# Side-chain swaps in a minibinder against SACE_0254

The target was the nucleoid-associated protein SACE_0254 from Actinomycetes.

Target sequence: MQPGGQPNMQQIMEQAQKMQQQLMTAQQELAEAEVSGSAGGGLVTAVVSGSGELKSVAIDPKAVDPDDTDTLSDLVVAAVRDANRAAQELQQEKMGPVTGALGGGQGLGGLGLPGL

Starting binder: SPSRRGEGLSATEQIRRYAREYLDVVERVIAEVRALVREIVREGDEGERRRLAREAREVLRVFEYILRLLSPFGHPDRVARLLGEVAEIRRMLD

In silico complex, binder last:
Amino acid sequence: MQPGGQPNMQQIMEQAQKMQQQLMTAQQELAEAEVSGSAGGGLVTAVVSGSGELKSVAIDPKAVDPDDTDTLSDLVVAAVRDANRAAQELQQEKMGPVTGALGGGQGLGGLGLPGL
Amino acid sequence: SPSRRGEGLSATEQIRRYAREYLDVVERVIAEVRALVREIVREGDEGERRRLAREAREVLRVFEYILRLLSPFGHPDRVARLLGEVAEIRRMLD
């Protein structure tokens, strides 16, 4: 085996299929996923997709004060922000292992890729 | 974190970042496939060359699929360019 040697095509195929499966799974899971965030100790809960699209907002009646709608609005914004943070964490969870494997791990490591 | 700013769809930006990093690796692997295909074209044994070419075409098909899966995630010109490179390599095997 040559130092820093070129991978054979079969090794590239095996890793390409793993890359394809991991990416396809991650994309499908993100497109179908719903994650939630909350504010006010659970008084407001927002649900977003893995891409961050707002799907629903649930408001506990205890959070509703007709004389103070600004507080409710602030809680909704906070809940949506928390949901988007969770979506970002989900994306990192689903995509991180794929990029890490590519960057020099088992994924394409046998291909002699420099510095990744 | 202030560097992230968190404006609405930061999740979408994170996916685009991962797609870019993924495309960096795909591009490097495509370059390795091109180098191997140049060796395959020089293979004097026709039976071995046909076997290796079949394997190469299968790999190229998988990378086409990967590139199409990445197409919606913010790098369409780069995906199109890399698909063009895959097509060029496939033609070397004709």

All structures and binding effects here were predicted by a model, and experiments might show otherwise.

## 1. I66Q

Ile66, on the binder's second helix, nestled against Ala16, Met19 and Gln20 of the target. With glutamine there, the variant scored far below the starting design, which remained the reference. The model could not place this binder reliably, so its contacts could not be read. Most likely a polar amide was a poor substitute for hydrocarbon against alanine and methionine.

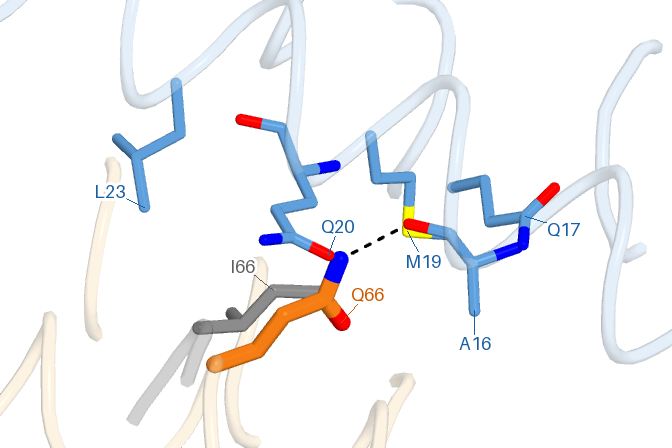
I66Q, with the old side chain in gray, the new one in orange, and target residues including Ala16, Met19 and Gln20 in blue. These views use one predicted model apiece and draw its polar contacts as dashes; the text goes by what most predictions agree on, which may be fewer bonds.

## 2. V62Y

One turn earlier, binder Val62 touched the target's Met13, Ala16, Gln17 and Gln20. Tyrosine left predicted binding about the same and was not kept. It retained those partners and hydrogen-bonded to Gln17, suggesting that the site had room for a ring but little need of one.

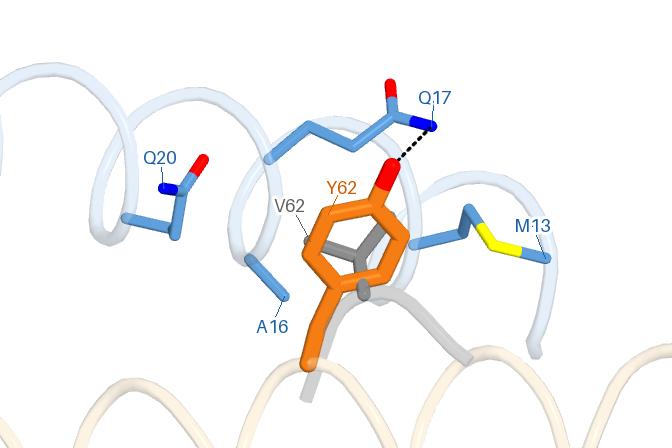
V62Y beside target Met13, Ala16, Gln17 and Gln20.

## 3. Y65R

Tyr65, also on the binder's second helix, lay against target Gln20 and Met24. The arginine variant outperformed the reference in silico and replaced it. Arg65 kept only the Gln20 contact, while farther away the binder's Gln14 gained hydrogen bonds to target Gln88 and Gln91, and its Leu9 backbone to Gln88. A flexible, charged side chain may have suited this partly polar spot and let the binder settle differently.

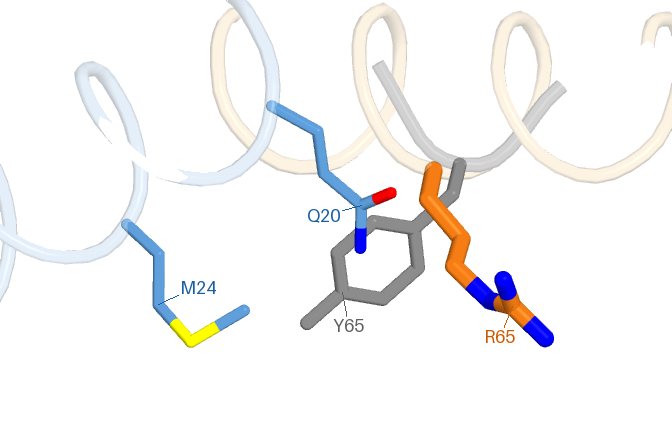
Y65R with target Gln20 and Met24.

## 4. A11P

Early in the binder's first helix, Ala11 made backbone hydrogen bonds to target Asn84 and Gln91. Proline scored level with the Y65R reference and was left behind. It rested on target Gln88 and Glu89 instead, and neighboring contacts were reshuffled. Proline is often tolerated at the start of a helix, and the gains and losses probably cancelled.

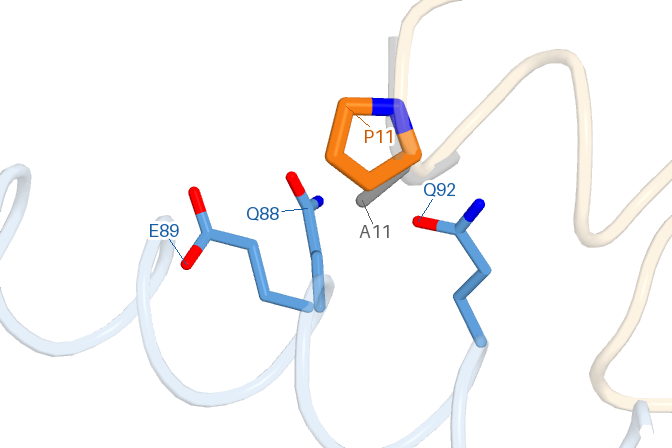
A11P near target Gln88, Glu89 and Gln92, with the old binder superposed on the new pose.

## 5. L70F

Binder Leu70, late in the second helix, met target Leu23. Phenylalanine was predicted to impair binding, so leucine stayed. The ring still reached Leu23, but distant hydrogen bonds from binder Leu9 and Gln14 to the target disappeared. Its bulk may have nudged the binder out of its earlier seating, at a cost that new contacts elsewhere did not repay.

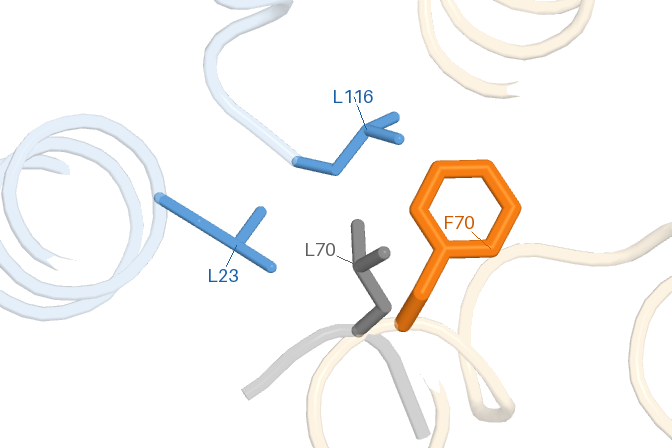
L70F with target Leu23 and Leu116.

## 6. T12N

Thr12, on the binder's first helix, hydrogen-bonded to the backbone of target Ser51. Asparagine made no appreciable difference in the model, and the reference stood. The link to Ser51 now ran from backbone to backbone, which suggested that it needed no particular side chain.

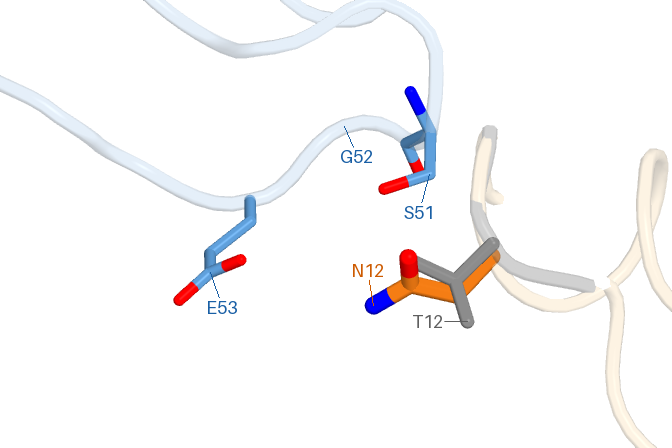
T12N beside target Ser51, Gly52 and Glu53.

## 7. V62I

Binder Val62, still against target Met13, Ala16, Gln17 and Gln20, was next lengthened to isoleucine. By the model, this variant was about as likely to bind as the reference, and valine was retained. Ile62 lost Met13, while binder Glu55 picked up target Met9. As with tyrosine, extra volume here seemed to buy nothing.

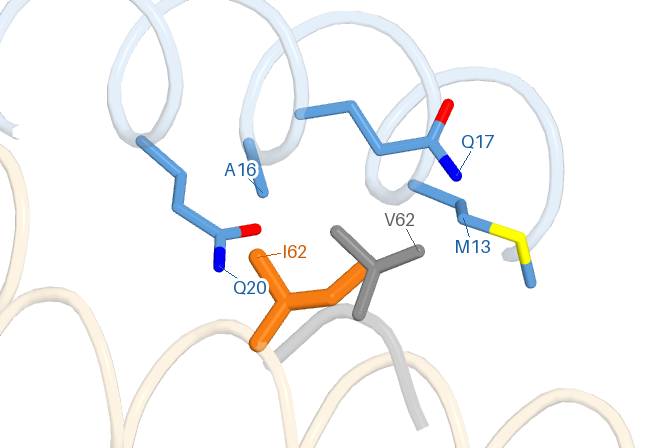
V62I among target Met13, Ala16, Gln17 and Gln20.

## 8. L9S

In the loop before the binder's first helix, Leu9 hydrogen-bonded through its backbone to target Gln88. The serine variant scored much like the reference and was not adopted. The same bond persisted, probably because a main-chain interaction asks little of the side chain.

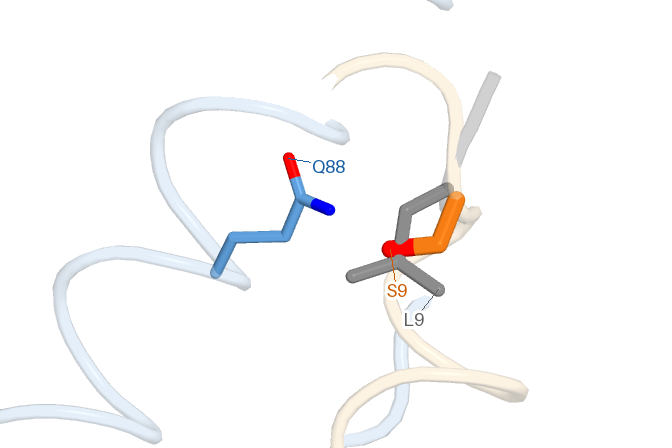
L9S next to target Gln88.

## 9. V29L

Val29, on the binder's first helix, touched Ile12 on a target helix, along with Leu108 and Leu113 near the target's C terminus. Leucine was predicted to stabilize the complex, making Y65R/V29L the reference. Leu29 kept only Ile12, while binder Ala11 settled onto target Gln88 and Glu89, and binder Thr12 hydrogen-bonded to Gln88. Leucine's greater helix propensity or a better fit against Ile12 may have helped, but the contacts alone did not explain the gain.

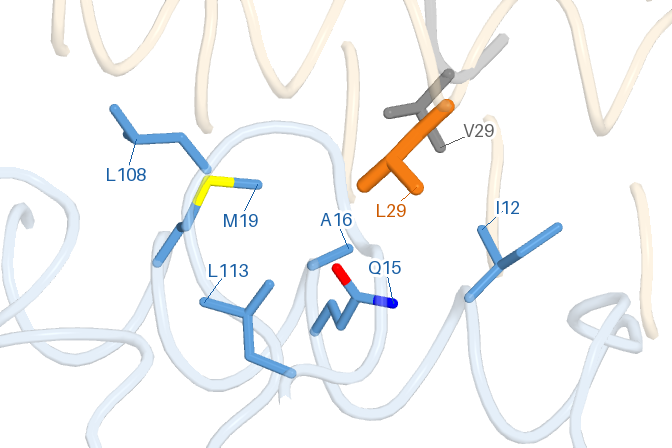
V29L with target residues including Ile12, Leu108 and Leu113.

## 10. E21Y

Binder Glu21, midway along the first helix, leaned on target Val98 and hydrogen-bonded to its backbone. Tyrosine underperformed the new reference in silico and was dropped. The ring lay on target Leu102 instead, and the binder's Tyr22, Val25 and Val26 lost their respective contacts with target Ala101, Val98 and Met19. Giving up the hold on Val98 plausibly loosened this whole stretch.

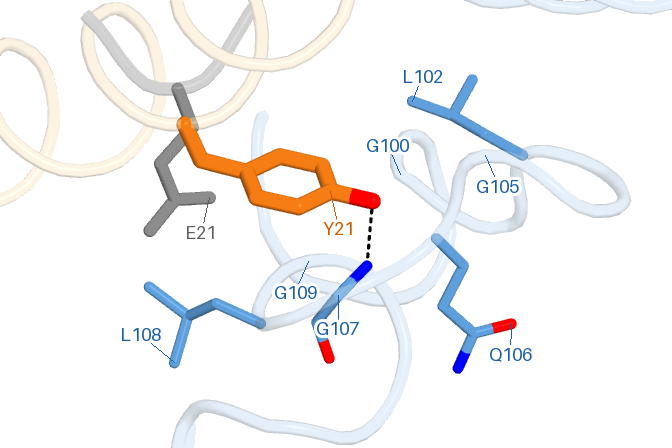
E21Y near target Gly100, Leu102 and Gly105 through Gly109.

## 11. Q14H

In the reference, Gln14 of the binder's first helix rested against target Gln92. By the model, the histidine variant was less likely to bind, so glutamine stayed. His14 touched target Gln88 and hydrogen-bonded to Gln91, and the pose shifted, with binder Ala11 trading its packing for backbone hydrogen bonds. The rigid ring perhaps fitted this glutamine-rich surface less easily than a flexible amide.

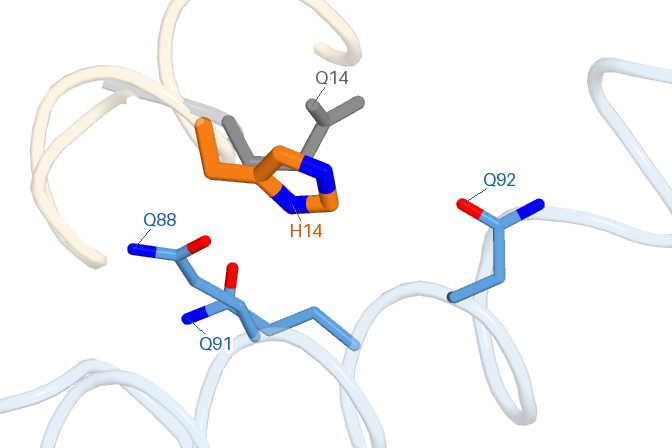
Q14H with target Gln88, Gln91 and Gln92, the old binder overlaid on the new pose.

## 12. Y22H

Tyr22, on the binder's first helix, bridged two parts of the target: Met19 and Leu23 on one side, and Met95, Val98 and Ala101 on the other. Histidine scored below the reference and was discarded. It held Met19, Leu23 and Val98 but no longer reached Met95 or Ala101. The smaller, more polar ring probably filled this hydrophobic junction less well.

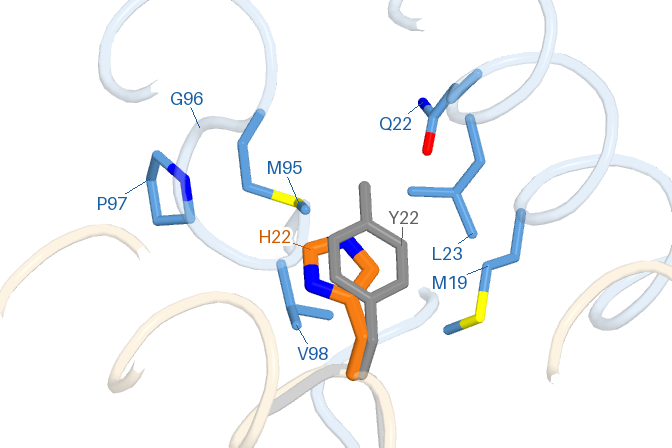
Y22H amid target residues including Met19, Leu23, Met95 and Val98.

## 13. R5K

Arg5, in the binder's N-terminal loop, formed a salt bridge with target Glu89. Predicted binding was essentially unchanged with lysine, and the reference was kept. Lys5 found no lasting partner on the target, so the bridge likely contributed little, as is common for exposed ion pairs on mobile loops.

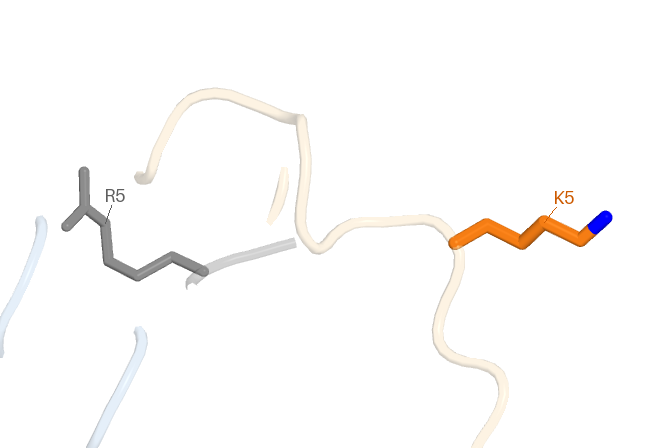
R5K with the old binder superposed on the new pose and no target residue near enough to draw.

## 14. I15N

Ile15, on the binder's first helix, sat among target Gln88, Gln91 and Gln92. Asparagine was predicted to impair binding severely and was not carried forward. It hydrogen-bonded to Gln91 but lost the packing isoleucine had provided. Glutamines offer methylene groups as well as polar tips, and covering those was apparently worth far more than the new bond.

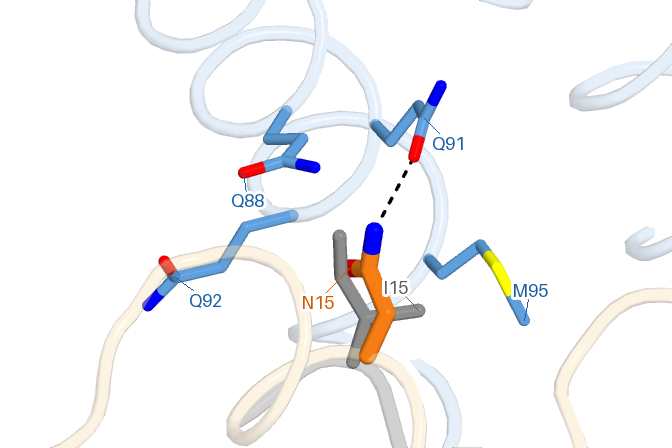
I15N with target Gln88, Gln91, Gln92 and Met95.

## 15. V33F

Farther along the first helix, binder Val33 contacted target Met9 and Ile12. The phenylalanine variant performed on a par with the reference in silico and did not replace it. The ring met the same partners, suggesting that valine already supplied enough hydrophobic surface.

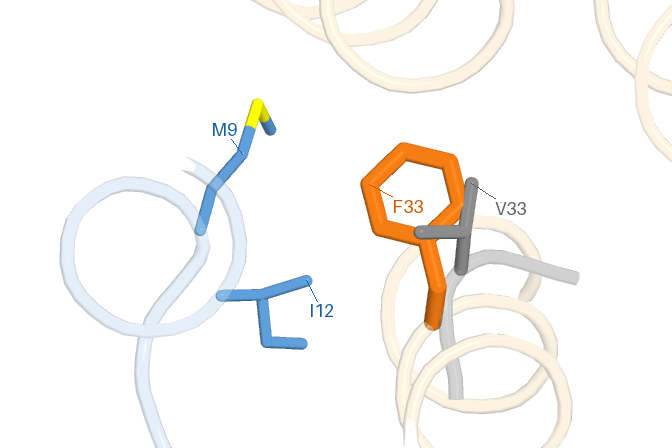
V33F against target Met9 and Ile12.

## 16. A19S

Ala19, on the binder's first helix, only grazed target Met95. The model saw little difference with serine, and alanine stayed. Ser19 was just as peripheral, presumably too little engaged for its hydroxyl to matter.

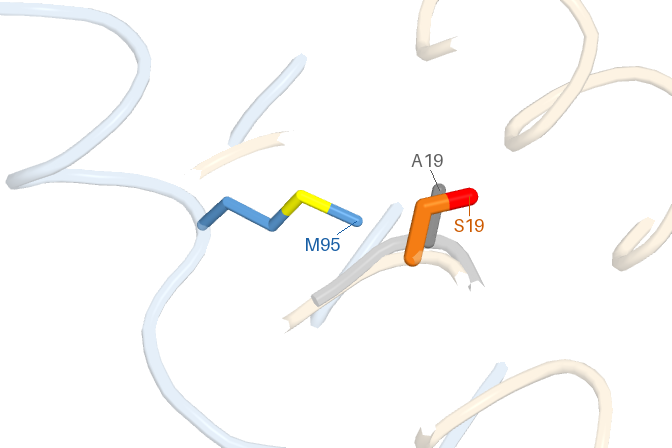
A19S near target Met95.

## 17. V59L

Val59, on the binder's second helix, pressed against target Met9 and Met13. Leucine scored about even with the reference and was not taken up. It exchanged Met9 for target Ile12 while keeping Met13, and nearby contacts rearranged. These flexible methionines probably accommodated either aliphatic side chain.

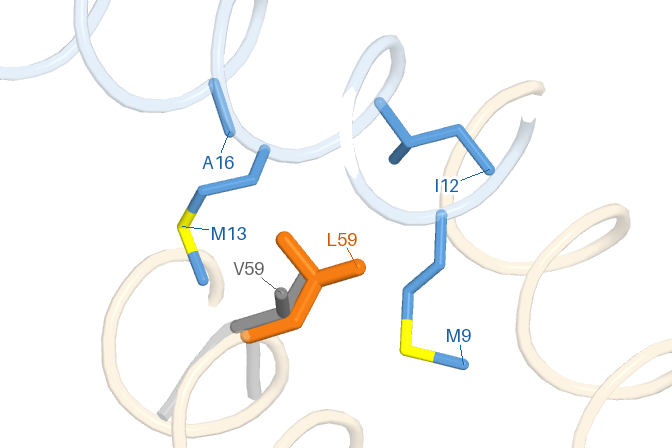
V59L with target Met9, Ile12, Met13 and Ala16.

## The resulting design and the target's preferences

The best design was Y65R/V29L, which scored far above the start and had a confidently predicted interface.

Final binder: SPSRRGEGLSATEQIRRYAREYLDVVERLIAEVRALVREIVREGDEGERRRLAREAREVLRVFERILRLLSPFGHPDRVARLLGEVAEIRRMLD

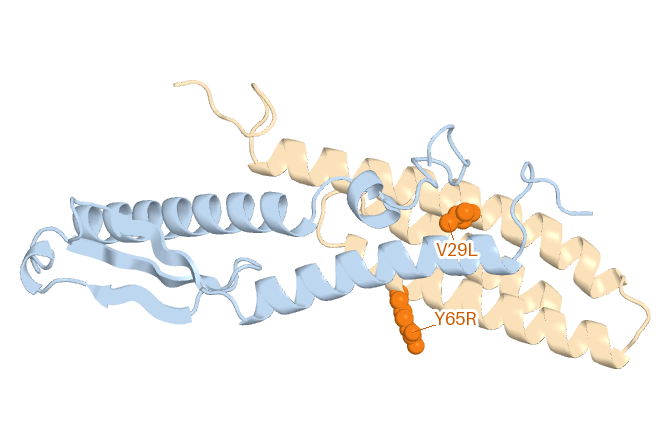
The whole final complex, with the target in pale blue, the binder in pale orange, and binder Leu29 and Arg65 as orange spheres.

The predictions favored a largely hydrophobic face, spread over two binder helices, against the target helix running from Met9 to Gln27. On the binder, that meant isoleucine over glutamine at 66, leucine over phenylalanine at 70, and leucine over valine at 29. Beside target Gln20, arginine was preferred to tyrosine at binder position 65. Binder positions 33, 59 and 62 accepted larger side chains without benefit.

Along the target's Gln88 to Leu102 stretch, the model favored a binder with nonpolar Ile15 against the glutamines, flexible Gln14 beside it, Glu21 holding the target's Val98 backbone, and the large ring of Tyr22 spanning both target segments. Binder Tyr18 and Phe63 also lay in the interface but were never varied, while the swaps at 5, 9, 11, 12 and 19 mattered little.

Above all, the predictions argued against polar amides in place of binder Ile15 or Ile66. They also disfavored histidine at 14 or 22 and the aromatic swaps at 21 and 70, and a new hydrogen bond was no assurance of better predicted binding.